# A nanobody against an unannotated freshwater metagenome protein

A glutamine stands on one of the target's helices, its polar amide beside a hydrophobic patch of valine, alanine and leucine. The target is an unannotated protein from a freshwater metagenome, possibly a single domain of it, and the binder is a 119-residue nanobody. All structures and changes in binding described here are computed, not measured.

Target sequence: MATVRLRRGAQEDVAKADGSQLSAIANGLKKLQVSPDLRGEALGDNLAGYRKLVLGCRKLRIVYKYDPLEDLVIVIAIGRRRDEEVYKLALSRISDDSADSLGDI

Starting nanobody: EVQLQESGGGLVQAGGSLRLSCAASGRTSSILVMGWFRQAPGKEREFVAEINLRIGLTYYADSVKGRFTISRDNAKNTVYLQMNSLKPEDTAVYYCAAVLISDLSIAYWGQGTQVTVSS

In silico complex, binder last:
């Protein structure tokens, strides 16, 4: 199974989520542990190389990249499709290689 | 404020197992991520494992992947580190750490518990 890791921005997105959103997010992240390169849909343009997973509520998306060499899913944004919010968040974050969690403390 | 207390360290032979516990107290509902670090004598403190308490997502350092398992008991505000197939290089002081929802840049630390793996 692939490792799924949240970048700091995605951790913040989880911190803001409500209870129904958290359930959908958790289920989506579990799905990304299996064949993450076959899940969701590839993104183009400025997000080329990234994918999106539509969550069961259809209002939320997970934007992620799969590194097959490390068998690693890197999640950069979790948010609403409305007004392209999640894609704007993802785009603002794609150059940030900073720490994803406790490892940067 | 959050306080963390580790337990479960000790002396074990190589190939053995140990389970560490970290009990959180205080404003525990504010905790987003809990995890474990370790520090061997003369070395920098290194990341071991973490769990996101809101979504259950886990992450491991490569050196422990497949041997260590982090888990949680939210009712007890406790996380566990199950350490299997222990090696002498796992010898270290193990620290519990937590990061709160309010500020992901600030970590709270336990006092540490010694794990010694003999050959």
């Amino acid at each position: 199974m692939a490792t799924v890791r949240l970048r700091r921005g995605a951790q913040e997105d989880v911190a803001k989520a409500d209870g129904s959103q958290l359930s959908a997010i958790a289920n989506g992240l579990k799905k990304l542990q299996v064949s993450p390169d076959l899940r969701g849909e590839a993104l183009g343009d400025n997000l080329a190389g990234y994918r999106k997973l539509v969550l069961g509520c259809r209002k939320l998306r997970i934007v992620y990249k799969y590194d097959p060499l490390e068998d690693l899913v890197i999640v950069i944004a979790i948010g609403r499709r409305r007004d392209e919010e999640v894609y704007k968040l993802a785009l603002s974050r794609i150059s940030d290689d900073s720490a994803d969690s406790l490892g940067d403390i | 404020e959050v306080q963390l207390q580790e337990s479960g360290g000790g002396l074990v032979q190589a190939g053995g197992s140990l389970r560490l516990s970290c009990a959180a107290s205080g404003r525990t509902s504010s905790i987003l991520v809990m995890g474990w670090f370790r520090q061997a004598p003369g070395k920098e403190r290194e990341f071991v494992a973490e769990i996101n308490l809101r979504i259950g997502l886990t992450y491991y350092a490569d050196s422990v992947k497949g041997r260590f398992t982090i888990s949680r008991d939210n009712a007890k505000n406790t996380v566990y580190l199950q350490m299997n197939s222990l090696k002498p290089e796992d010898t270290a002081v193990y620290y519990c750490a937590a990061v709160l929802i309010s500020d992901l840049s600030i970590a709270y630390w336990g006092q540490g518990t010694q794990v010694t793996v003999s050959s």

Numbering runs sequentially along each chain and follows no antibody convention. The glutamine, target Gln11, initially hydrogen-bonds to binder Asn52. CDR2 spans the target's N-terminal strand and neighbouring helices, while residues from the framework and the CDRs meet its C-terminal tail. Each variant is built on the current lead, at first the starting design, and its mutations carry forward only if it takes the lead.

## The CDRs across helix, strand and tail

The V33K and R54A variant, modelled with the target, appears to be a far weaker binder. In the starting design, Val33 of CDR1 rests on target Leu102, while Arg54 of CDR2 lies against target Leu22 and hydrogen-bonds to the backbone of Val14, Ala15 and Ala17. The variant has no reliable pose, so the loss cannot be traced to either mutation.

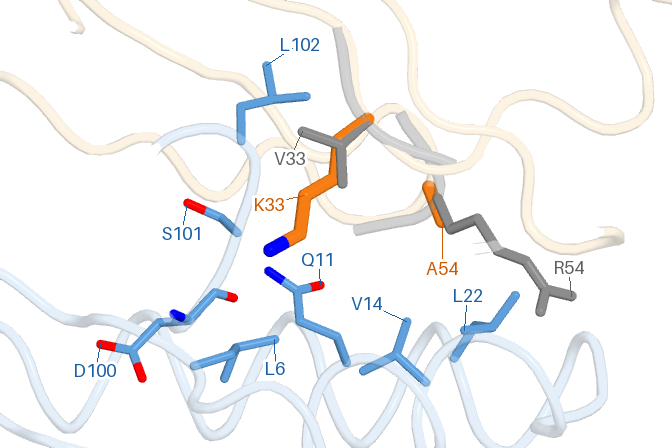
V33K and R54A laid onto the earlier pose near target Gln11, Val14, Leu22 and Leu102, with old side chains gray, new ones orange and target residues blue. The close-ups each come from a single predicted structure, whose polar contacts are dashed; the description keeps to bonds found in a majority of the models.

With Y59W and A98V, the predicted interface is far worse than the current lead's. Binder Tyr59 covers Thr3 and Arg5 on the target's strand and hydrogen-bonds to that arginine, whereas binder Ala98 makes no lasting contact. Both replacements add bulk, and tryptophan lacks the tyrosine hydroxyl, but the complex is too uncertain to show what matters.

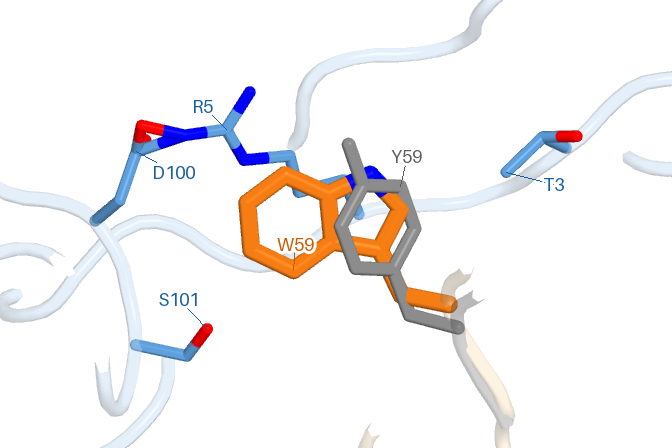
Y59W beside target Thr3, Arg5, Asp100 and Ser101.

Set against the current lead, the R54G and A107L variant is predicted to bind far more weakly. Glycine removes the side chain that reaches target Leu22 and may loosen CDR2, while leucine enlarges a small CDR3 residue lying against target Ile105. Either could contribute, and no dependable pose emerges.

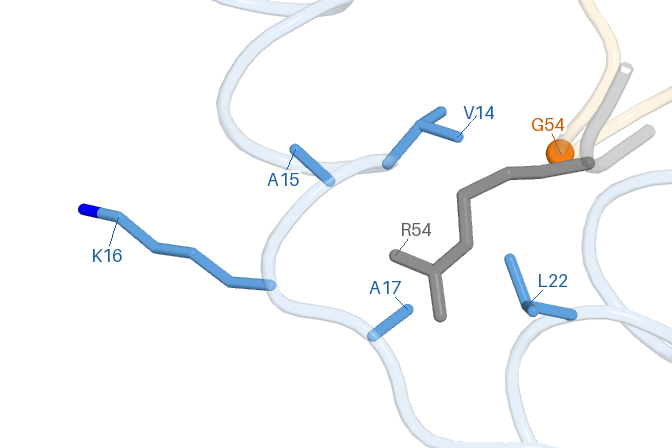
R54G laid onto the earlier pose, with target Val14 to Ala17 and Leu22.

Together, L32F, I101V and A107P are predicted to strengthen binding. Binder Leu32 reaches only target Ala15, but Phe32 spreads across Gln11, Val14 and Ala15 on that helix. Binder Val101 gives up a faint touch on target Ala15, and Pro107 keeps the contact with target Ile105. Elsewhere, binder Asn52 loses its bond to target Gln11, and binder Asp62 no longer sits near the like charge of target Glu70. The broader aromatic contact is a plausible cause, though it is not isolated. This variant becomes the current lead.

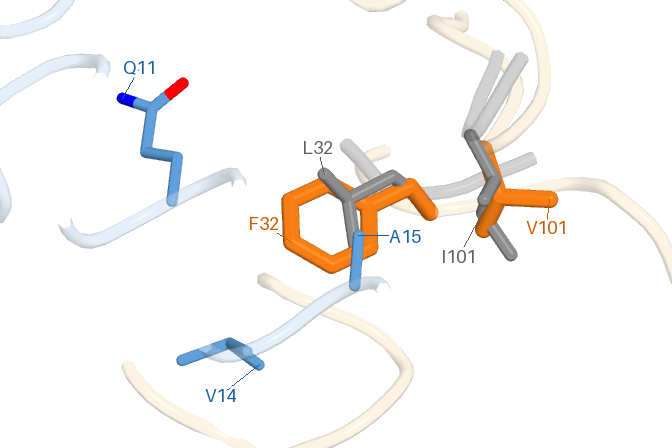
L32F and I101V with target Gln11, Val14 and Ala15.

In the modelled complex, the V33K and N52I variant looks like a far stronger binder. Neither Val33 nor Asn52 holds a steady contact in the current lead. The new Lys33 hydrogen-bonds to target Gln11 and the backbone of target Asp100, and lies against Leu102 of the same tail. Binder Ile52 only grazes target Leu6 and Gln11, while Arg54 picks up backbone bonds to target Val14 and Ala17. Lysine's long chain and terminal amine may suit the gap between helix and tail, although the credit belongs to the pair. Both mutations join the current lead.

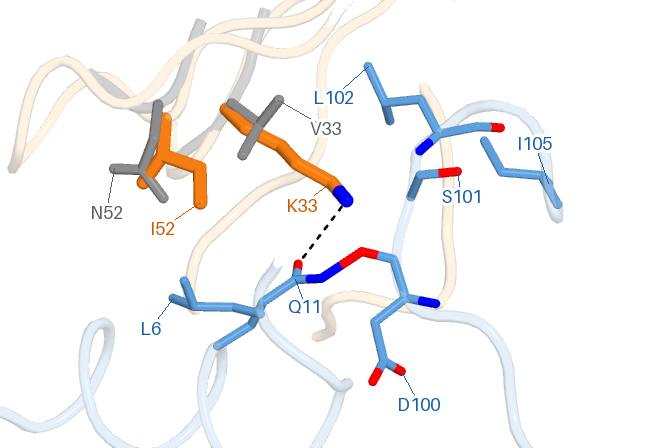
V33K and N52I among target Leu6, Gln11, Asp100 and Leu102.

## CDR2 and the CDR3 contact with the helix

For E50D, I55D and L104G, the computed interface is far poorer than the current lead's. Binder Glu50 bonds to the backbone of target Leu102, Ile55 sits against target Val14 and Ala26, and Leu104 lies along target Arg8, Gln11 and Glu12. The variant cannot be placed reliably. A shorter acid, a charge in a hydrophobic patch and a missing side chain could each be costly.

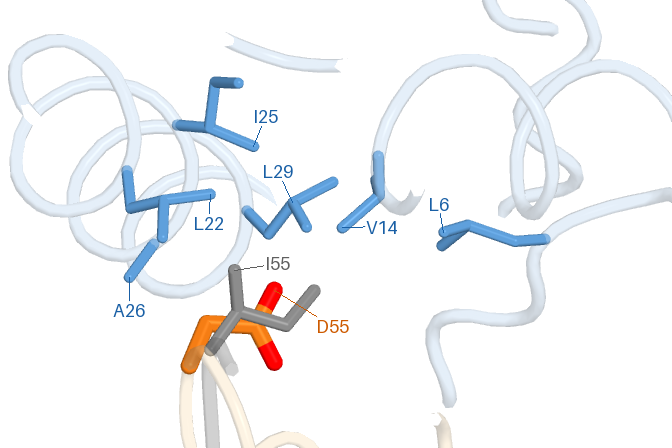
I55D laid onto the earlier pose, facing target Val14, Leu22, Ala26 and Leu29.

The E50D and L104A variant is expected to bind much more weakly than the current lead. Aspartate may fall short of the target's tail, and alanine offers the helix far less surface than leucine. No trustworthy pose results, even with binder Ile55 intact.

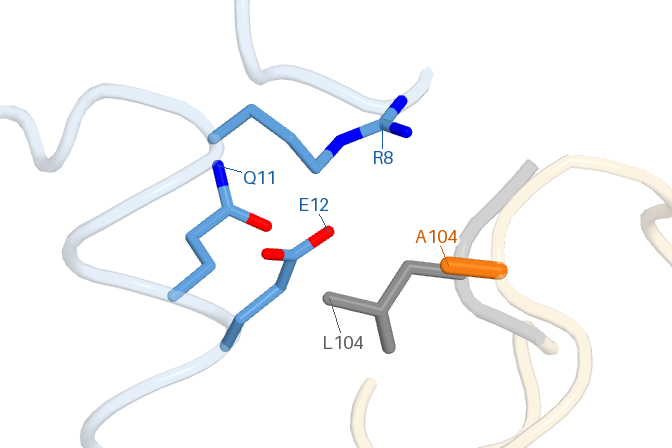
L104A laid onto the earlier pose beside target Arg8, Gln11 and Glu12.

R54T with L104I is predicted to leave binding about the same. Binder Thr54 loses arginine's backbone hydrogen bonds but still meets target Leu22, and Ile104 covers the same helix residues as leucine. This suggests that those hydrogen bonds bring little net benefit here. The current lead stands.

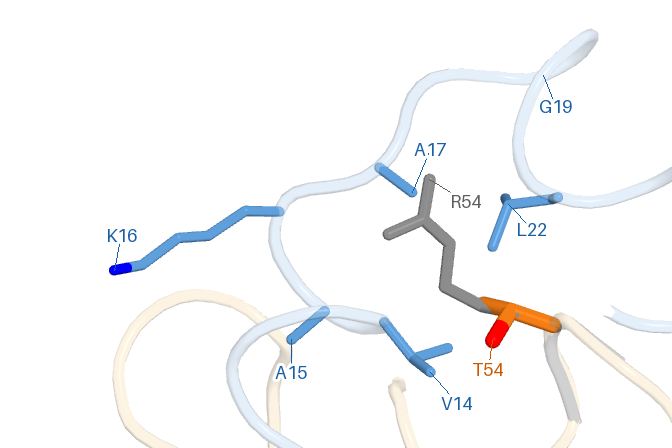
R54T near target Val14 to Ala17, Gly19 and Leu22.

Modelled with the target, the E50Q and L104Q variant seems a far weaker binder. Binder Gln50 loses the bond to target Leu102 and merely brushes Ile105 of the tail, while Gln104 has no stable hold on the helix. The nanobody shifts, gaining some packing elsewhere but losing contacts that include the bond from Lys33 to target Gln11. A polar amide may be a poor substitute for leucine against the aliphatic stems of the helix side chains.

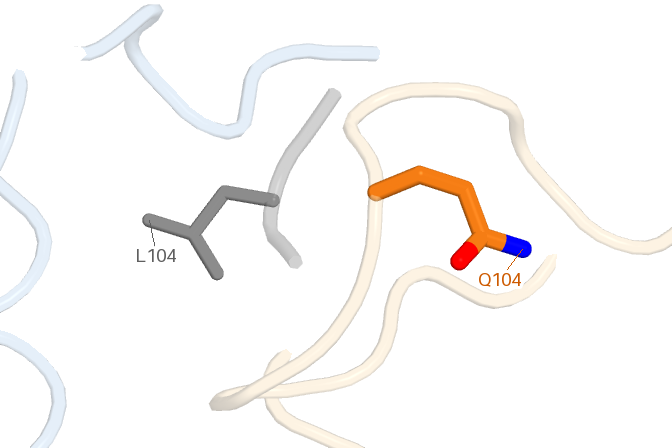
L104Q, with the old binder laid onto the new pose and no target residue near enough to draw.

The predicted interface for R54M and Y59H is roughly equal to the current lead's. Binder Met54 trades backbone hydrogen bonds for nonpolar contact with target Ala15 and keeps Leu22. Binder His59 leaves target Thr3, stays on Arg5 and bonds to the backbone of Val4. Gains and losses may balance, and neither mutation is kept.

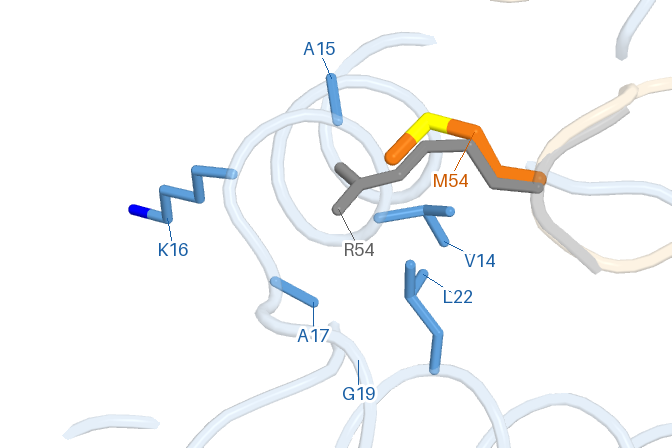
R54M near target Ala15, Ala17 and Leu22.

Compared with the current lead, the L57D and Y59W variant is a far weaker binder in the prediction. Binder Leu57 rests on target Val4 and Leu6, which Asp57 hardly reaches, whereas Trp59 keeps tyrosine's packing partners. Binder Glu50 gains a salt bridge to target Arg5, and Arg54 loses some of its backbone bonds. A carboxylate facing nonpolar strand residues is a likely liability, but tryptophan may share the blame.

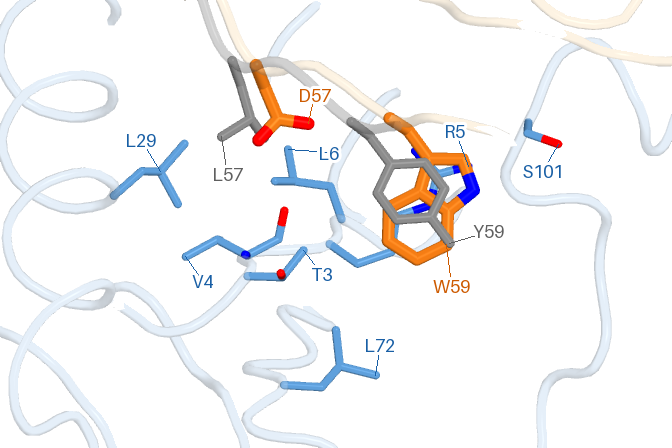
L57D and Y59W along target Thr3, Val4, Arg5 and Leu6.

I55F, L104A and S105D are computed to weaken binding greatly. Phenylalanine may crowd the space by target Val14 and Ala26, and alanine trims the leucine that covers the helix. Binder Ser105 skims target Arg8, so an aspartate there could attract that arginine, but there is no credible pose in which to check.

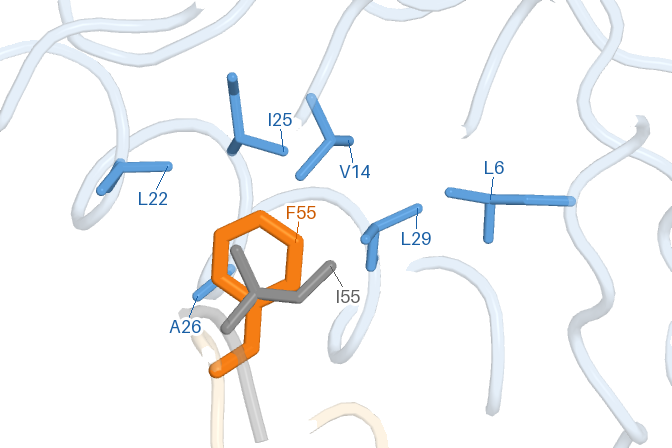
I55F among target Leu6, Val14, Ile25, Ala26 and Leu29.

The I55W and V99Q variant, as modelled, appears to bind far more weakly. Tryptophan is much larger than the isoleucine that fits between the target's helices, and glutamine puts a polar group where binder Val99 meets target Leu102. Crowding and lost hydrophobic contact are only possibilities, since the binder's placement is unresolved.

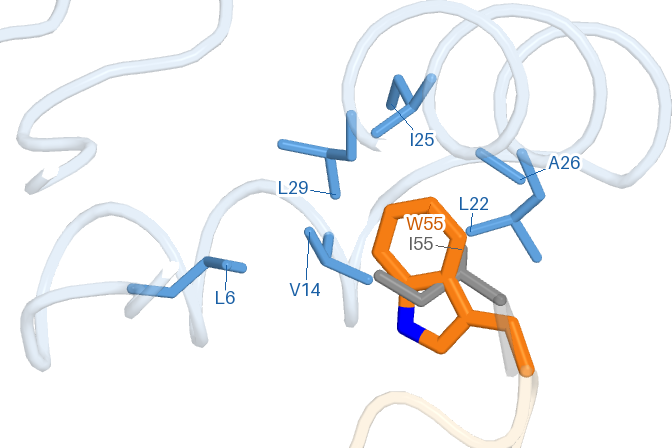
I55W among target Val14, Leu22, Ala26 and Leu29.

## CDR1 between helix and tail

With F32Y, K33T and M34L, the predicted interface falls far below the current lead's. Binder Tyr32 keeps target Gln11 and Val14 but loses Ala15. Binder Thr33 makes none of lysine's contacts, and Leu34 drops a marginal touch on target Leu102. The pose moves, and binder Pro107 leaves target Ile105. Threonine is probably too short to link helix and tail.

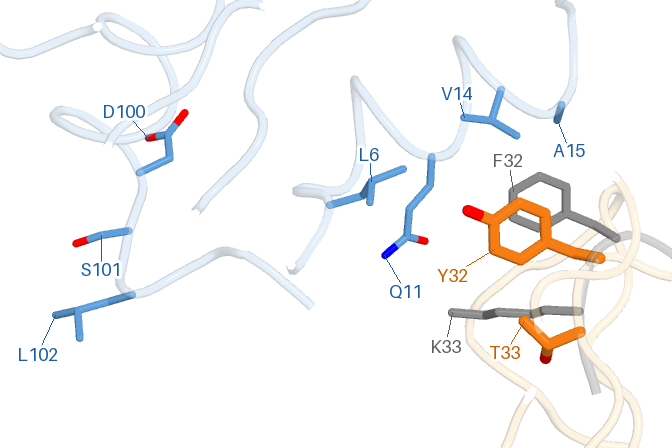
F32Y and K33T with target Gln11, Val14, Ala15, Asp100 and Leu102.

Against the current lead, the K33L and G35F variant is expected to be a much weaker binder. Binder Leu33 only grazes target Gln11, and its side chain cannot donate hydrogen bonds. Binder Phe35 reaches target Gly103, where glycine only skimmed the tail, and Arg54 loses some backbone bonds. The result fits a role for the lysine amine, though the added ring may also interfere.

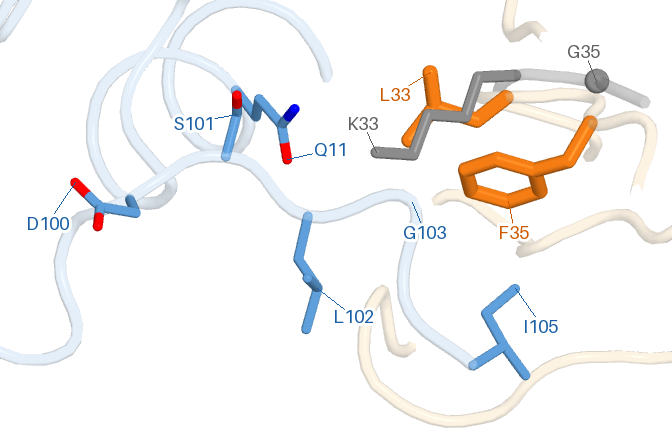
K33L and G35F with target Gln11, Asp100, Leu102 and Gly103.

F32D, I55V and L104P are predicted to weaken binding sharply. Binder Asp32 retains just a faint touch on target Gln11, and Pro104 meets only target Arg8. Binder Val55 keeps target Val14 and Ala26 and adds Leu29, and binder Glu50 and Arg54 also gain contacts. Reduced coverage of the helix therefore seems the likelier cause.

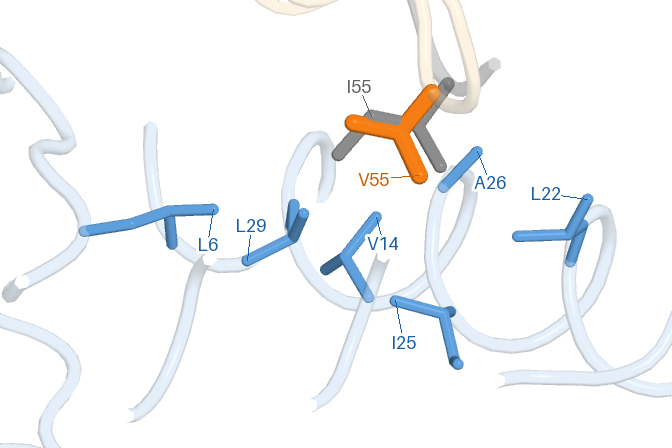
I55V facing target Val14, Ala26 and Leu29.

In complex with the target, the modelled F32L and I52N variant looks far weaker. It restores two starting residues, removing the ring that spans target Gln11 to Ala15 and the isoleucine near target Leu6. No convincing pose forms although binder Lys33 remains, which suggests that the lysine depends on one or both of these neighbours.

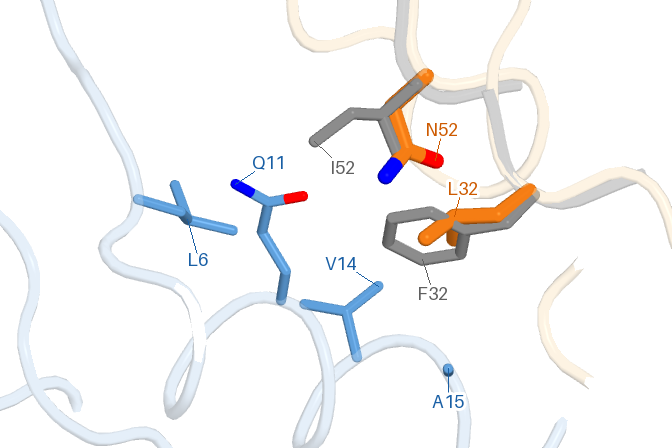
F32L and I52N with target Leu6, Gln11, Val14 and Ala15.

## The helix end and the strand

For S30K and R54A, the predicted interface is better than the current lead's. Binder position 30 has no persistent contact as either serine or lysine. Binder Ala54 gives up the backbone bonds to target Val14, Ala15 and Ala17 while still touching Leu22. The contacts do not explain the gain. R54A fares very differently here than with V33K in the starting design, so its surroundings seem to matter. This variant becomes the current lead.

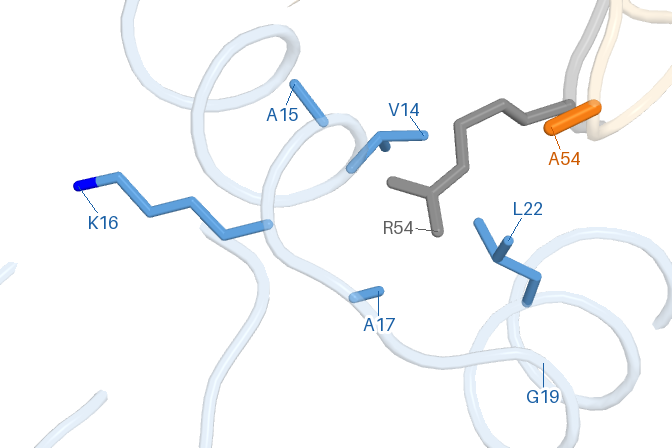
R54A near target Val14 to Ala17, Gly19 and Leu22.

Set against this new lead, the L57V and L104I variant is predicted to bind far more weakly. Binder Val57 contacts target Leu6 in place of Val4, while Ile104 keeps leucine's partners on the helix. Because L104I is tolerated alongside R54T, suspicion falls on the shorter, branched valine, though no variant tests it alone.

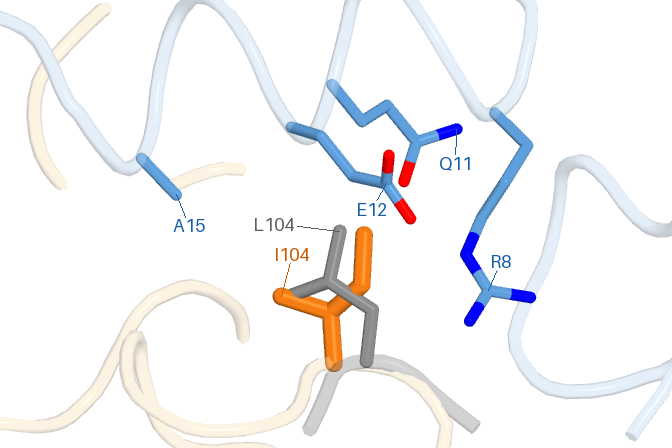
L104I beside target Arg8, Gln11, Glu12 and Ala15.

## The whole interface

The best design overall is the S30K and R54A variant, which carries S30K, L32F, V33K, N52I, R54A, I101V and A107P relative to the start. Its interface is modelled with confidence, and its predicted binding is far better than the starting design's.

Final nanobody: EVQLQESGGGLVQAGGSLRLSCAASGRTSKIFKMGWFRQAPGKEREFVAEIILAIGLTYYADSVKGRFTISRDNAKNTVYLQMNSLKPEDTAVYYCAAVLVSDLSIPYWGQGTQVTVSS

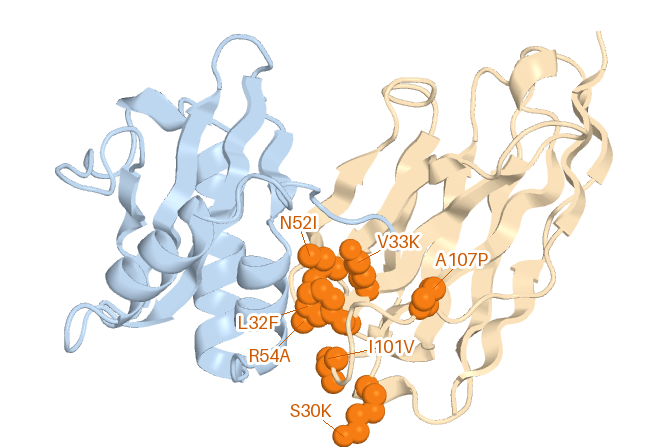
The final complex, with the target pale blue, the binder pale orange and side chains that differ from the start as orange spheres.

The predictions favor a largely nonpolar binder surface around a long hydrogen-bond donor, Lys33, directed at target Gln11. On that helix, they favor aromatic Phe32 over target Gln11, Val14 and Ala15, with binder Ile52 nearby, and leucine or possibly isoleucine at binder position 104 along target Arg8 to Glu12. In CDR2, a compact aliphatic Ile55 suits target Val14 and Ala26, Leu57 reaches target Val4, and Tyr59 covers target Thr3 and bonds to Arg5. Binder position 54 can be as small as alanine and still meet target Leu22. The tail is held through target Ile105, against binder Lys33, Phe37, Ala97 and Val99.

The predictions disfavor variants with aspartate at binder positions 32, 55 or 57, large rings at 55, valine at 57, tryptophan at 59, or a small, polar or proline residue at 104. Replacing Lys33 or Glu50 also fares poorly. Every variant combines mutations, so these preferences are inferences, best applied together with their neighbouring residues.